Researcher: The target is a GreA/GreB family elongation factor from Marinobacterium: MDKQPLITQIIDQLQQQLDEALQAAEEAHLNATNSESIAETQYDTIGLENAYLAHGQSMRSEGLIRAISRYQNLPLRAFEEDDEIAVGALVTLESEQGEQCRFLIGPEAGGLVLMLAQQPVTLITPETPAGQQLMQRQRDDEVELRRAGQLNRFIITDIA

The starting binder is: SKEEIFKIRLKIAKAAYELYVLSEEIKEKLSKGEIEAEEVFEFDFEIINELLNIVYNRKIFKSMSLESLKELYEEIEKYLEKAKKIYEKLINQ

Folding the sequences together gives this model.
Amino acid sequence: MDKQPLITQIIDQLQQQLDEALQAAEEAHLNATNSESIAETQYDTIGLENAYLAHGQSMRSEGLIRAISRYQNLPLRAFEEDDEIAVGALVTLESEQGEQCRFLIGPEAGGLVLMLAQQPVTLITPETPAGQQLMQRQRDDEVELRRAGQLNRFIITDIA
Amino acid sequence: SKEEIFKIRLKIAKAAYELYVLSEEIKEKLSKGEIEAEEVFEFDFEIINELLNIVYNRKIFKSMSLESLKELYEEIEKYLEKAKKIYEKLINQ
Repeated sequence: MDKQPLITQIIDQLQQQLDEALQAAEEAHLNATNSESIAETQYDTIGLENAYLAHGQSMRSEGLIRAISRYQNLPLRAFEEDDEIAVGALVTLESEQGEQCRFLIGPEAGGLVLMLAQQPVTLITPETPAGQQLMQRQRDDEVELRRAGQLNRFIITDIA
Repeated sequence: SKEEIFKIRLKIAKAAYELYVLSEEIKEKLSKGEIEAEEVFEFDFEIINELLNIVYNRKIFKSMSLESLKELYEEIEKYLEKAKKIYEKLINQ
């Protein structure tokens, strides 16, 4: 299975988020220095709001740059029948009701939704609750994952 | 009112920044094995990222009604309180 389309989608989504973050940080910086909301001797809620937003966006921009680099350099390998789940694995789970879930285990940026062959793949990381349940597991292992506030049981049916 | 909107947006901006800082510290400690998965079981980083995306998207955040801002603030404060509890457990070890 070719996993490169998933990596391309991750990088594209992260790049779009980075572009938005850089634009928002520039706008927040300009607004914080703008005298439209005068920050004289009085409390200025708009100026303080923009300062907090600028700080948050700066942190996100740095994180996004790092994440993009990690995905650009992520080695993609095929997983064999007896391999344990590790970073780079595309994991297919099946619930007791026969529903499938597909996760890609990545080093960063958990929560992105990707598409492969018109089916959704959710990006997760090892440190999230789902990631911790899946890391080092093998095909046919049973895991419990919290979905919508409820624990559900799944079987790992494929690791690619 | 406009005054209420400005006040709650500032509260949200501050809380979102605090949540982001703490959530990143928690992620780092998880990756180093310094905390266990059960300690963060209900701490959903994916939901936190969605909340932060709303706050840091200026078009969305500045267009929100007072009612939507109150709901956003409640969600952010919920996760901020969870993050603080996780962090307090770490300090006591």

Modeller: All structures and binding outcomes here are computed predictions, not measurements.

Researcher: The first design makes binder mutations K14→Y, F41→L and F45→M. K14, in helix 1, rests against target Y52, while F41 and F45 graze target P129 and E127. Is this a predicted downgrade from the starting template?

Modeller: Yes, a large one. No reliable bound arrangement emerges, so there are no new contacts to read. Tyrosine may crowd target Y52, but any of the three mutations could be responsible.

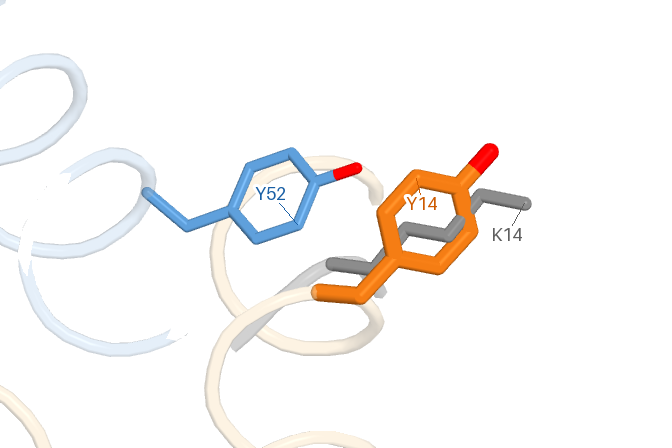
K14→Y beside target Y52, with the old side chain gray, the new one orange and target residues blue. In every panel, a dashed line is a polar contact in that particular model; only those that persist from model to model count as bonds in the text.

Researcher: In helix 2, binder N53 hydrogen-bonds to target R60, and Y56 lies across target L53, G56, Q57 and R60. In helix 3, R58 forms a salt bridge with target E27. What do N53→Y, Y56→S and R58→N do to predicted affinity?

Modeller: They reduce it sharply, leaving the binder's placement uncertain. Serine cannot cover a ring's worth of surface and asparagine has no charge to pair, so several losses may add up.

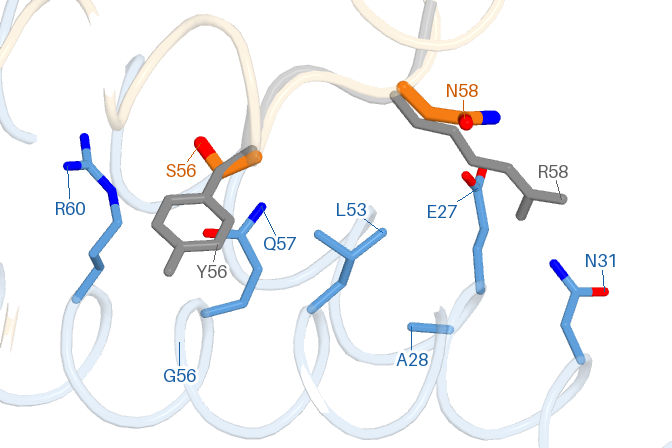
Y56→S and R58→N laid onto the earlier pose, near target E27, L53, G56, Q57 and R60.

Researcher: Binder Y17 contacts target Y52, H55, G56 and M59. L30 touches target E127, and F41 brushes target P129. Does modelled binding rise after Y17→H, L30→D and F41→Q?

Modeller: No, it falls steeply, with no dependable pose. Histidine offers less packing surface, and aspartate could repel target E127, though these effects cannot be separated.

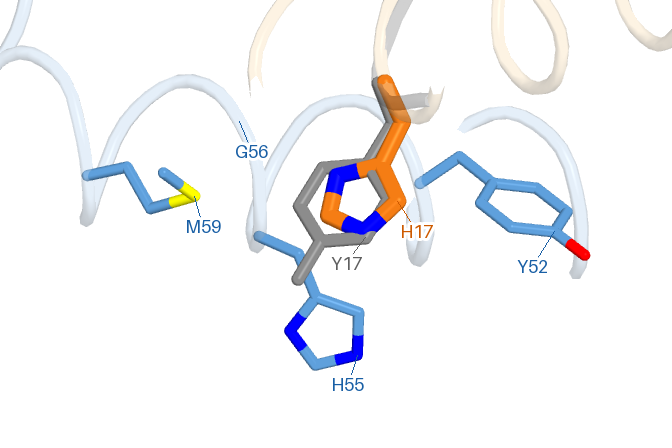
Y17→H laid onto the earlier pose, with target Y52, H55, G56 and M59.

Researcher: Binder F6, early in helix 1, leans on target I46. Does F6→I improve binding, or is it a liability?

Modeller: It greatly improves predicted binding and becomes the template. Isoleucine keeps target I46 and adds T45, suggesting that a compact, branched hydrophobe fits here better than a flat ring. The gain comes even though binder N53 loses its hydrogen bond to target R60.

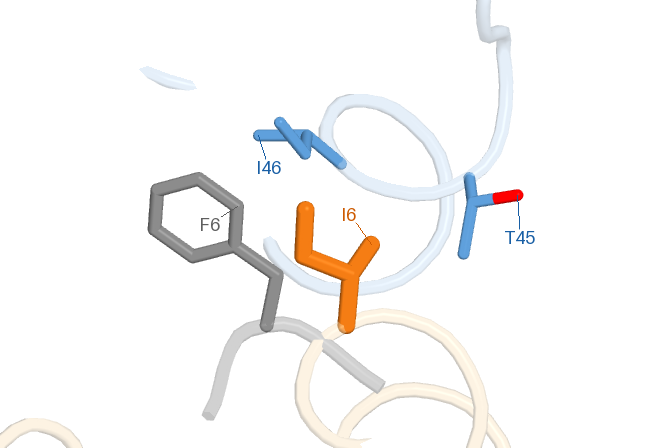
F6→I with target T45 and I46.

Researcher: Next come S31→E, A37→L and E46→D. The binder's loop residue A37 touches target Q132, while S31 and E46 have no lasting contacts. Should we expect a downgrade?

Modeller: No, a predicted upgrade, and all three enter the template. L37 stays against target Q132, and D46 in helix 2 meets target T128. A larger leucine and a shorter acid may seat this edge better. E31 approaches the like-charged target E127, which looks unfavorable, but no mutation can be judged separately.

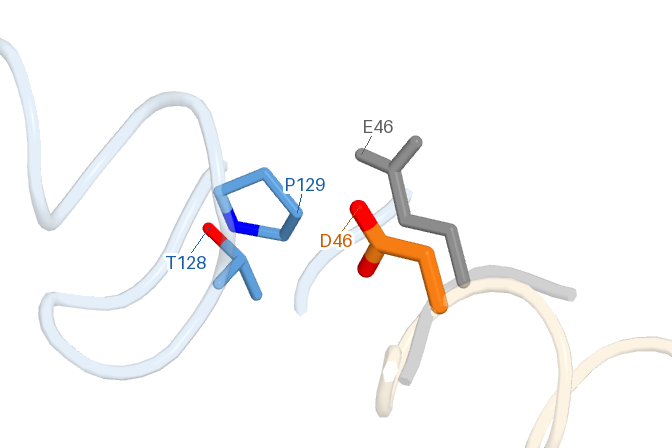
E46→D with target T128 and P129.

Researcher: Binder I6 now nestles against target Q42, T45 and I46, while loop residues F41 and E42 make no steady contact. How do I6→E, F41→K and E42→D affect computed affinity?

Modeller: They reduce it. E6 retains only target I46, K41 skims target P129 and Q132, and D42 stays free. Binder K62 gains a salt bridge to target E49, but replacing a well-fitted hydrophobe with a charge probably costs more.

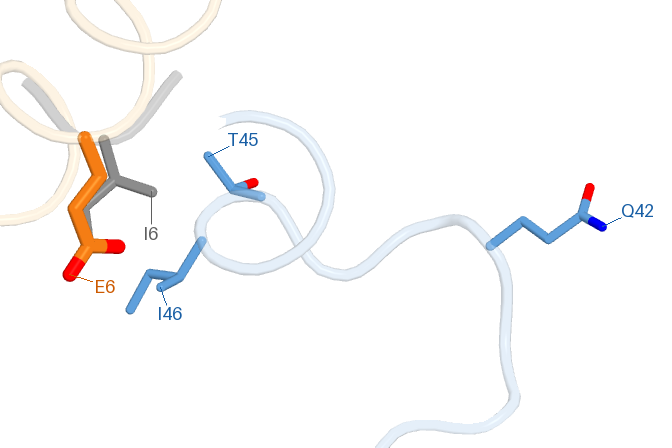
I6→E with target Q42, T45 and I46.

Researcher: Binder Y20 contacts target M59 and R60 and hydrogen-bonds to the R60 backbone. D44 touches target P129, and Y56 covers its patch around target Q57. Does predicted binding rise with Y20→P, D44→G and Y56→W?

Modeller: No, it drops a long way. P20 and G44 lose contact, W56 no longer reaches target L53, and other contacts shift. Proline also lacks the backbone NH that a helix needs, so it may distort helix 1.

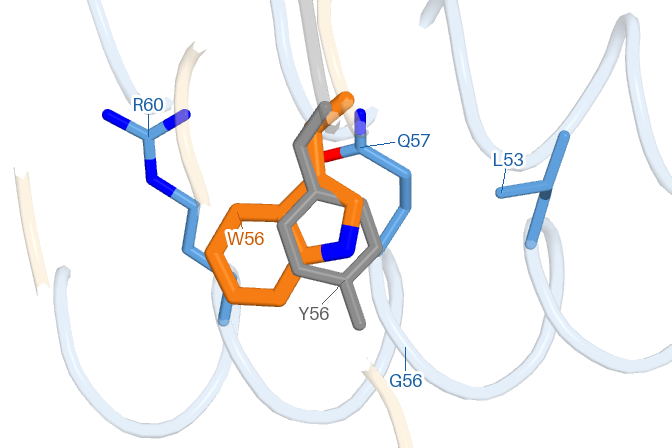
Y56→W with target L53, G56, Q57 and R60.

Researcher: Take Y56→H alone. Besides its packing, the tyrosine makes a backbone hydrogen bond to target Q57. Is histidine an improvement or a liability?

Modeller: A serious liability in the prediction. H56 keeps that bond and adds another to target Q57, and binder N53 bonds to target R60 again. However, H56 loses its packing against R60, and binder Y20 loses its bond to that residue's backbone. Broad coverage seems to matter more here than extra hydrogen bonds.

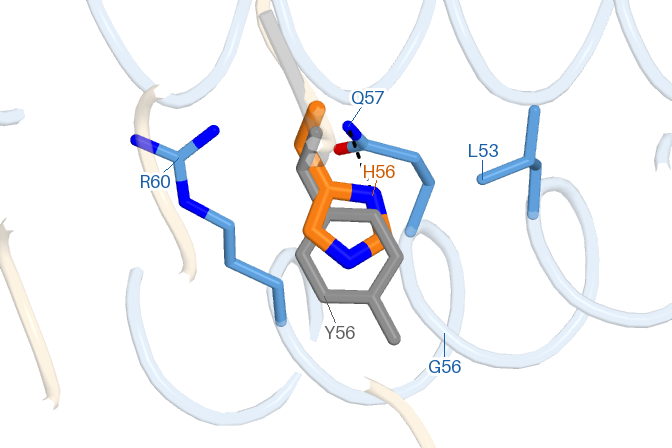
Y56→H with target L53, G56, Q57 and R60.

Researcher: Consider Y17→W, L37→R and Y56→M. In the template, Y17 meets target Y52, H55 and G56, L37 meets target Q132, and Y56 spans target L53 to R60. Is this a downgrade?

Modeller: Yes, a severe predicted one, without a trustworthy pose. Tryptophan may be too bulky beside the target helix, and flexible methionine may not replace a rigid ring. Arginine's share is unknown.

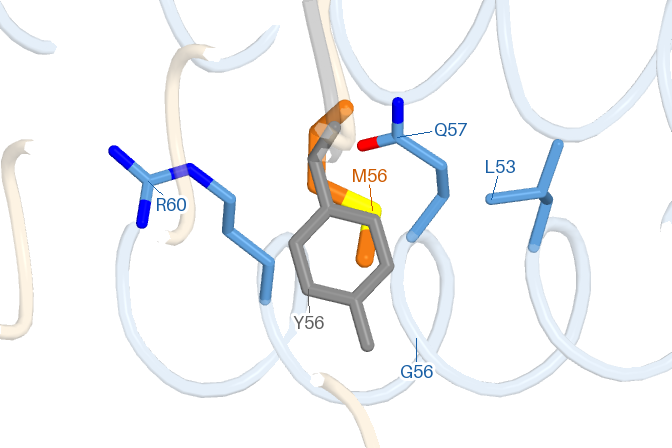
Y56→M with target L53, G56, Q57 and R60.

Researcher: Binder V55, in helix 2, only grazes target L53. What does V55→M do to affinity?

Modeller: Predicted affinity falls sharply. Methionine makes fuller contact with target L53, but binder R9 loses its salt bridge to target E49, Y20 its bond to target R60, and R58 its contact with target A24. The longer side chain may act as a wedge, gaining locally while unsettling the wider interface.

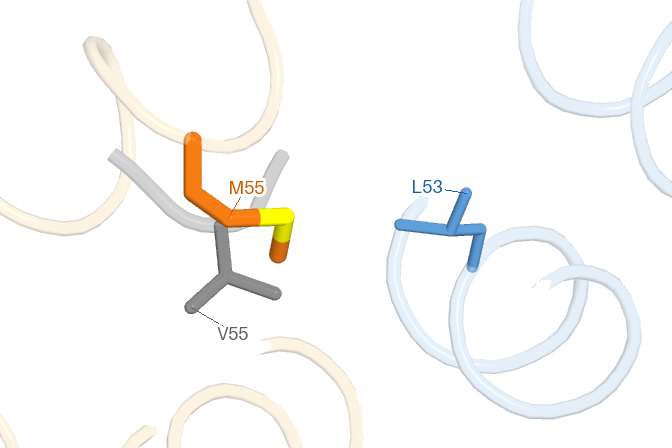
V55→M with target L53.

Researcher: Binder A13 sits against target E49 and L53, and Y17 and Y56 flank target G56. Do A13→H, Y17→V and Y56→L raise modelled binding?

Modeller: No, it falls heavily, and no convincing complex forms. Histidine probably overfills alanine's small space, while valine and leucine cover less than the tyrosines did.

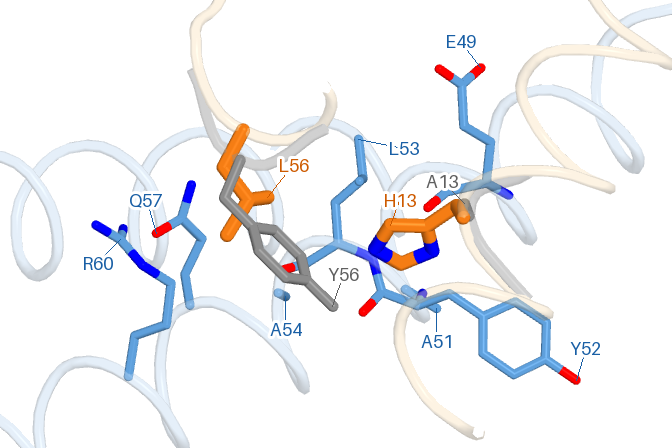
Y56→L and A13→H laid onto the earlier pose, near target E49, Y52, L53, Q57 and R60.

Researcher: Binder N57 lies in a loop with no persistent target contact. Does N57→S help or hurt?

Modeller: Neither; it is predicted to be about neutral, and the template stays. Serine also makes no contact, which may explain why a small polar swap is tolerated. Binder E31 comes near the like-charged target E108 without evident cost.

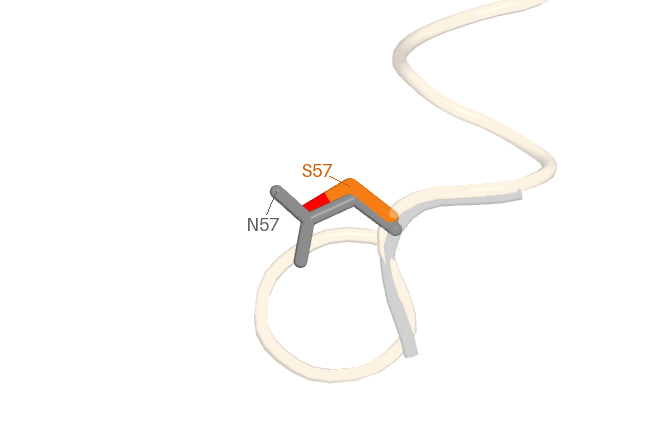
N57→S, with no target residue close enough to draw.

Researcher: Binder K27 touches target E127, R58 touches target A24 and pairs with target E27, and F61 rests on target L53. Are K27→E, R58→N and F61→G a step down?

Modeller: Yes, a large step down in the prediction, with no reliable placement. Glutamate could repel target E127, asparagine gives up the ion pair, and glycine both removes hydrophobic cover and tends to loosen a helix. Which matters most is unresolved.

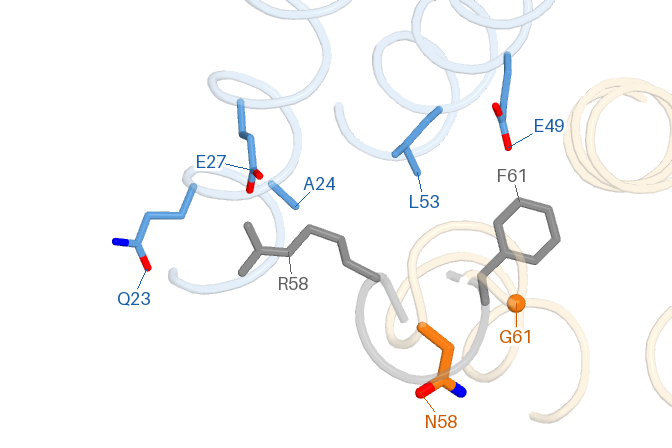
R58→N and F61→G with target A24, E27, E49 and L53.

Researcher: What do F41→K, R58→P and L90→I do to affinity? R58 has those same contacts with target A24 and E27, while F41 and helix 4's L90 have no steady ones.

Modeller: They raise predicted affinity, and this becomes the template. P58 keeps target A24 without the salt bridge, so that bridge appears dispensable. K41 brushes target Q132, I90 makes no contact, and binder K62 pairs with target E49, as in the earlier design containing K41. Proline may suit the start of helix 3, where it disrupts little, but the credit cannot be assigned.

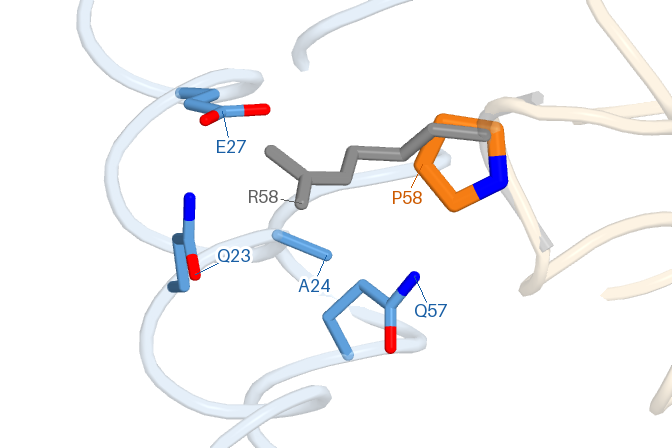
R58→P with target Q23, A24, E27 and Q57.

Researcher: Binder R9 forms a salt bridge with target E49. Y20 covers target G56, M59 and R60, bonding to the R60 backbone, and V21 touches target M59. Does computed binding rise after R9→K, Y20→L and V21→L?

Modeller: No, it stays about flat, so the template is unchanged. All three keep their packing partners, although the backbone bond disappears, along with the salt bridges from binder positions 9 and 62 to target E49. Packing may be what counts most, or the larger L21 may offset those losses.

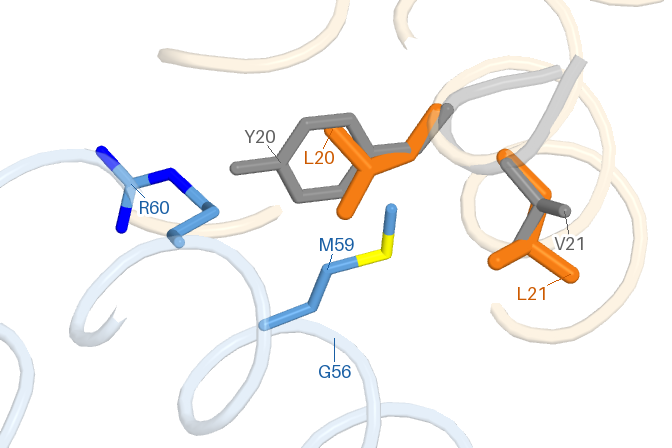
Y20→L and V21→L with target G56, M59 and R60.

Researcher: Binder L10 lies among target T45, L48, E49 and Y52. Is L10→Y an improvement or a liability?

Modeller: Neither; predicted binding is about the same, and the template keeps leucine. Tyrosine reaches the same residues, suggesting room for a ring but little reward for it.

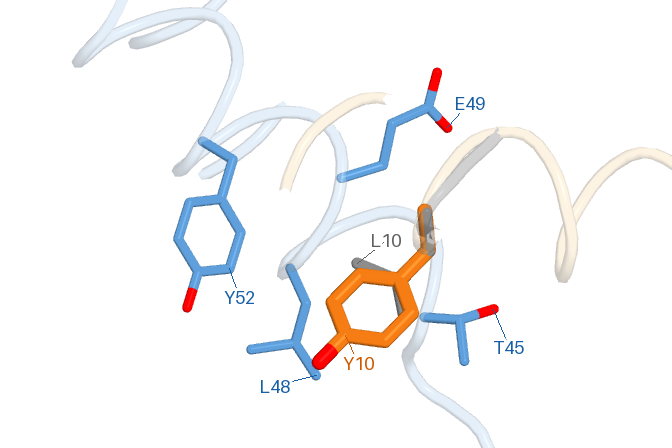
L10→Y with target T45, L48, E49 and Y52.

Researcher: Which design is best overall?

Modeller: The one carrying F6→I, S31→E, A37→L, F41→K, E46→D, R58→P and L90→I. It is predicted to bind far better than the start, with a confidently modelled interface in which binder E31 now pairs with target R70. Its sequence is: SKEEIIKIRLKIAKAAYELYVLSEEIKEKLEKGEIELEEVKEFDFDIINELLNIVYNPKIFKSMSLESLKELYEEIEKYLEKAKKIYEKIINQ

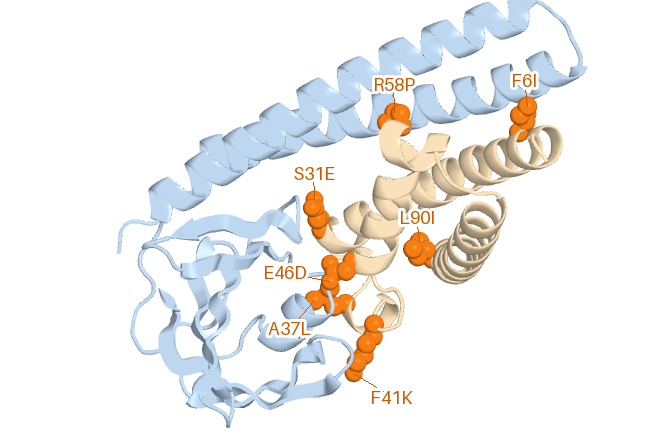
The final complex, with the target pale blue, the binder pale orange and side chains that differ from the start as orange spheres.

Researcher: What does this target want from a binder?

Modeller: The predictions favor close packing along the target helix from T45 to R60. On the binder, that means a branched hydrophobe at 6, leucine or tyrosine at 10, and tyrosine at 56, where every design with a replacement fared far worse. Small A13, aromatic Y17 and F61 look worth keeping, though they were only changed alongside other mutations. Positions 20 and 21 accept leucine, at least together with K9.

At the edges, the favored design sets binder L37 and D46 against target Q132 and T128, and P58 against target A24. Binder R9 and K62 complement target E49, though those salt bridges appear negotiable. The predictions argue against methionine at 55 and, less directly, against an acid at 6 or proline within helix 1. An added contact is a poor trade if it disturbs the fit along the target helix.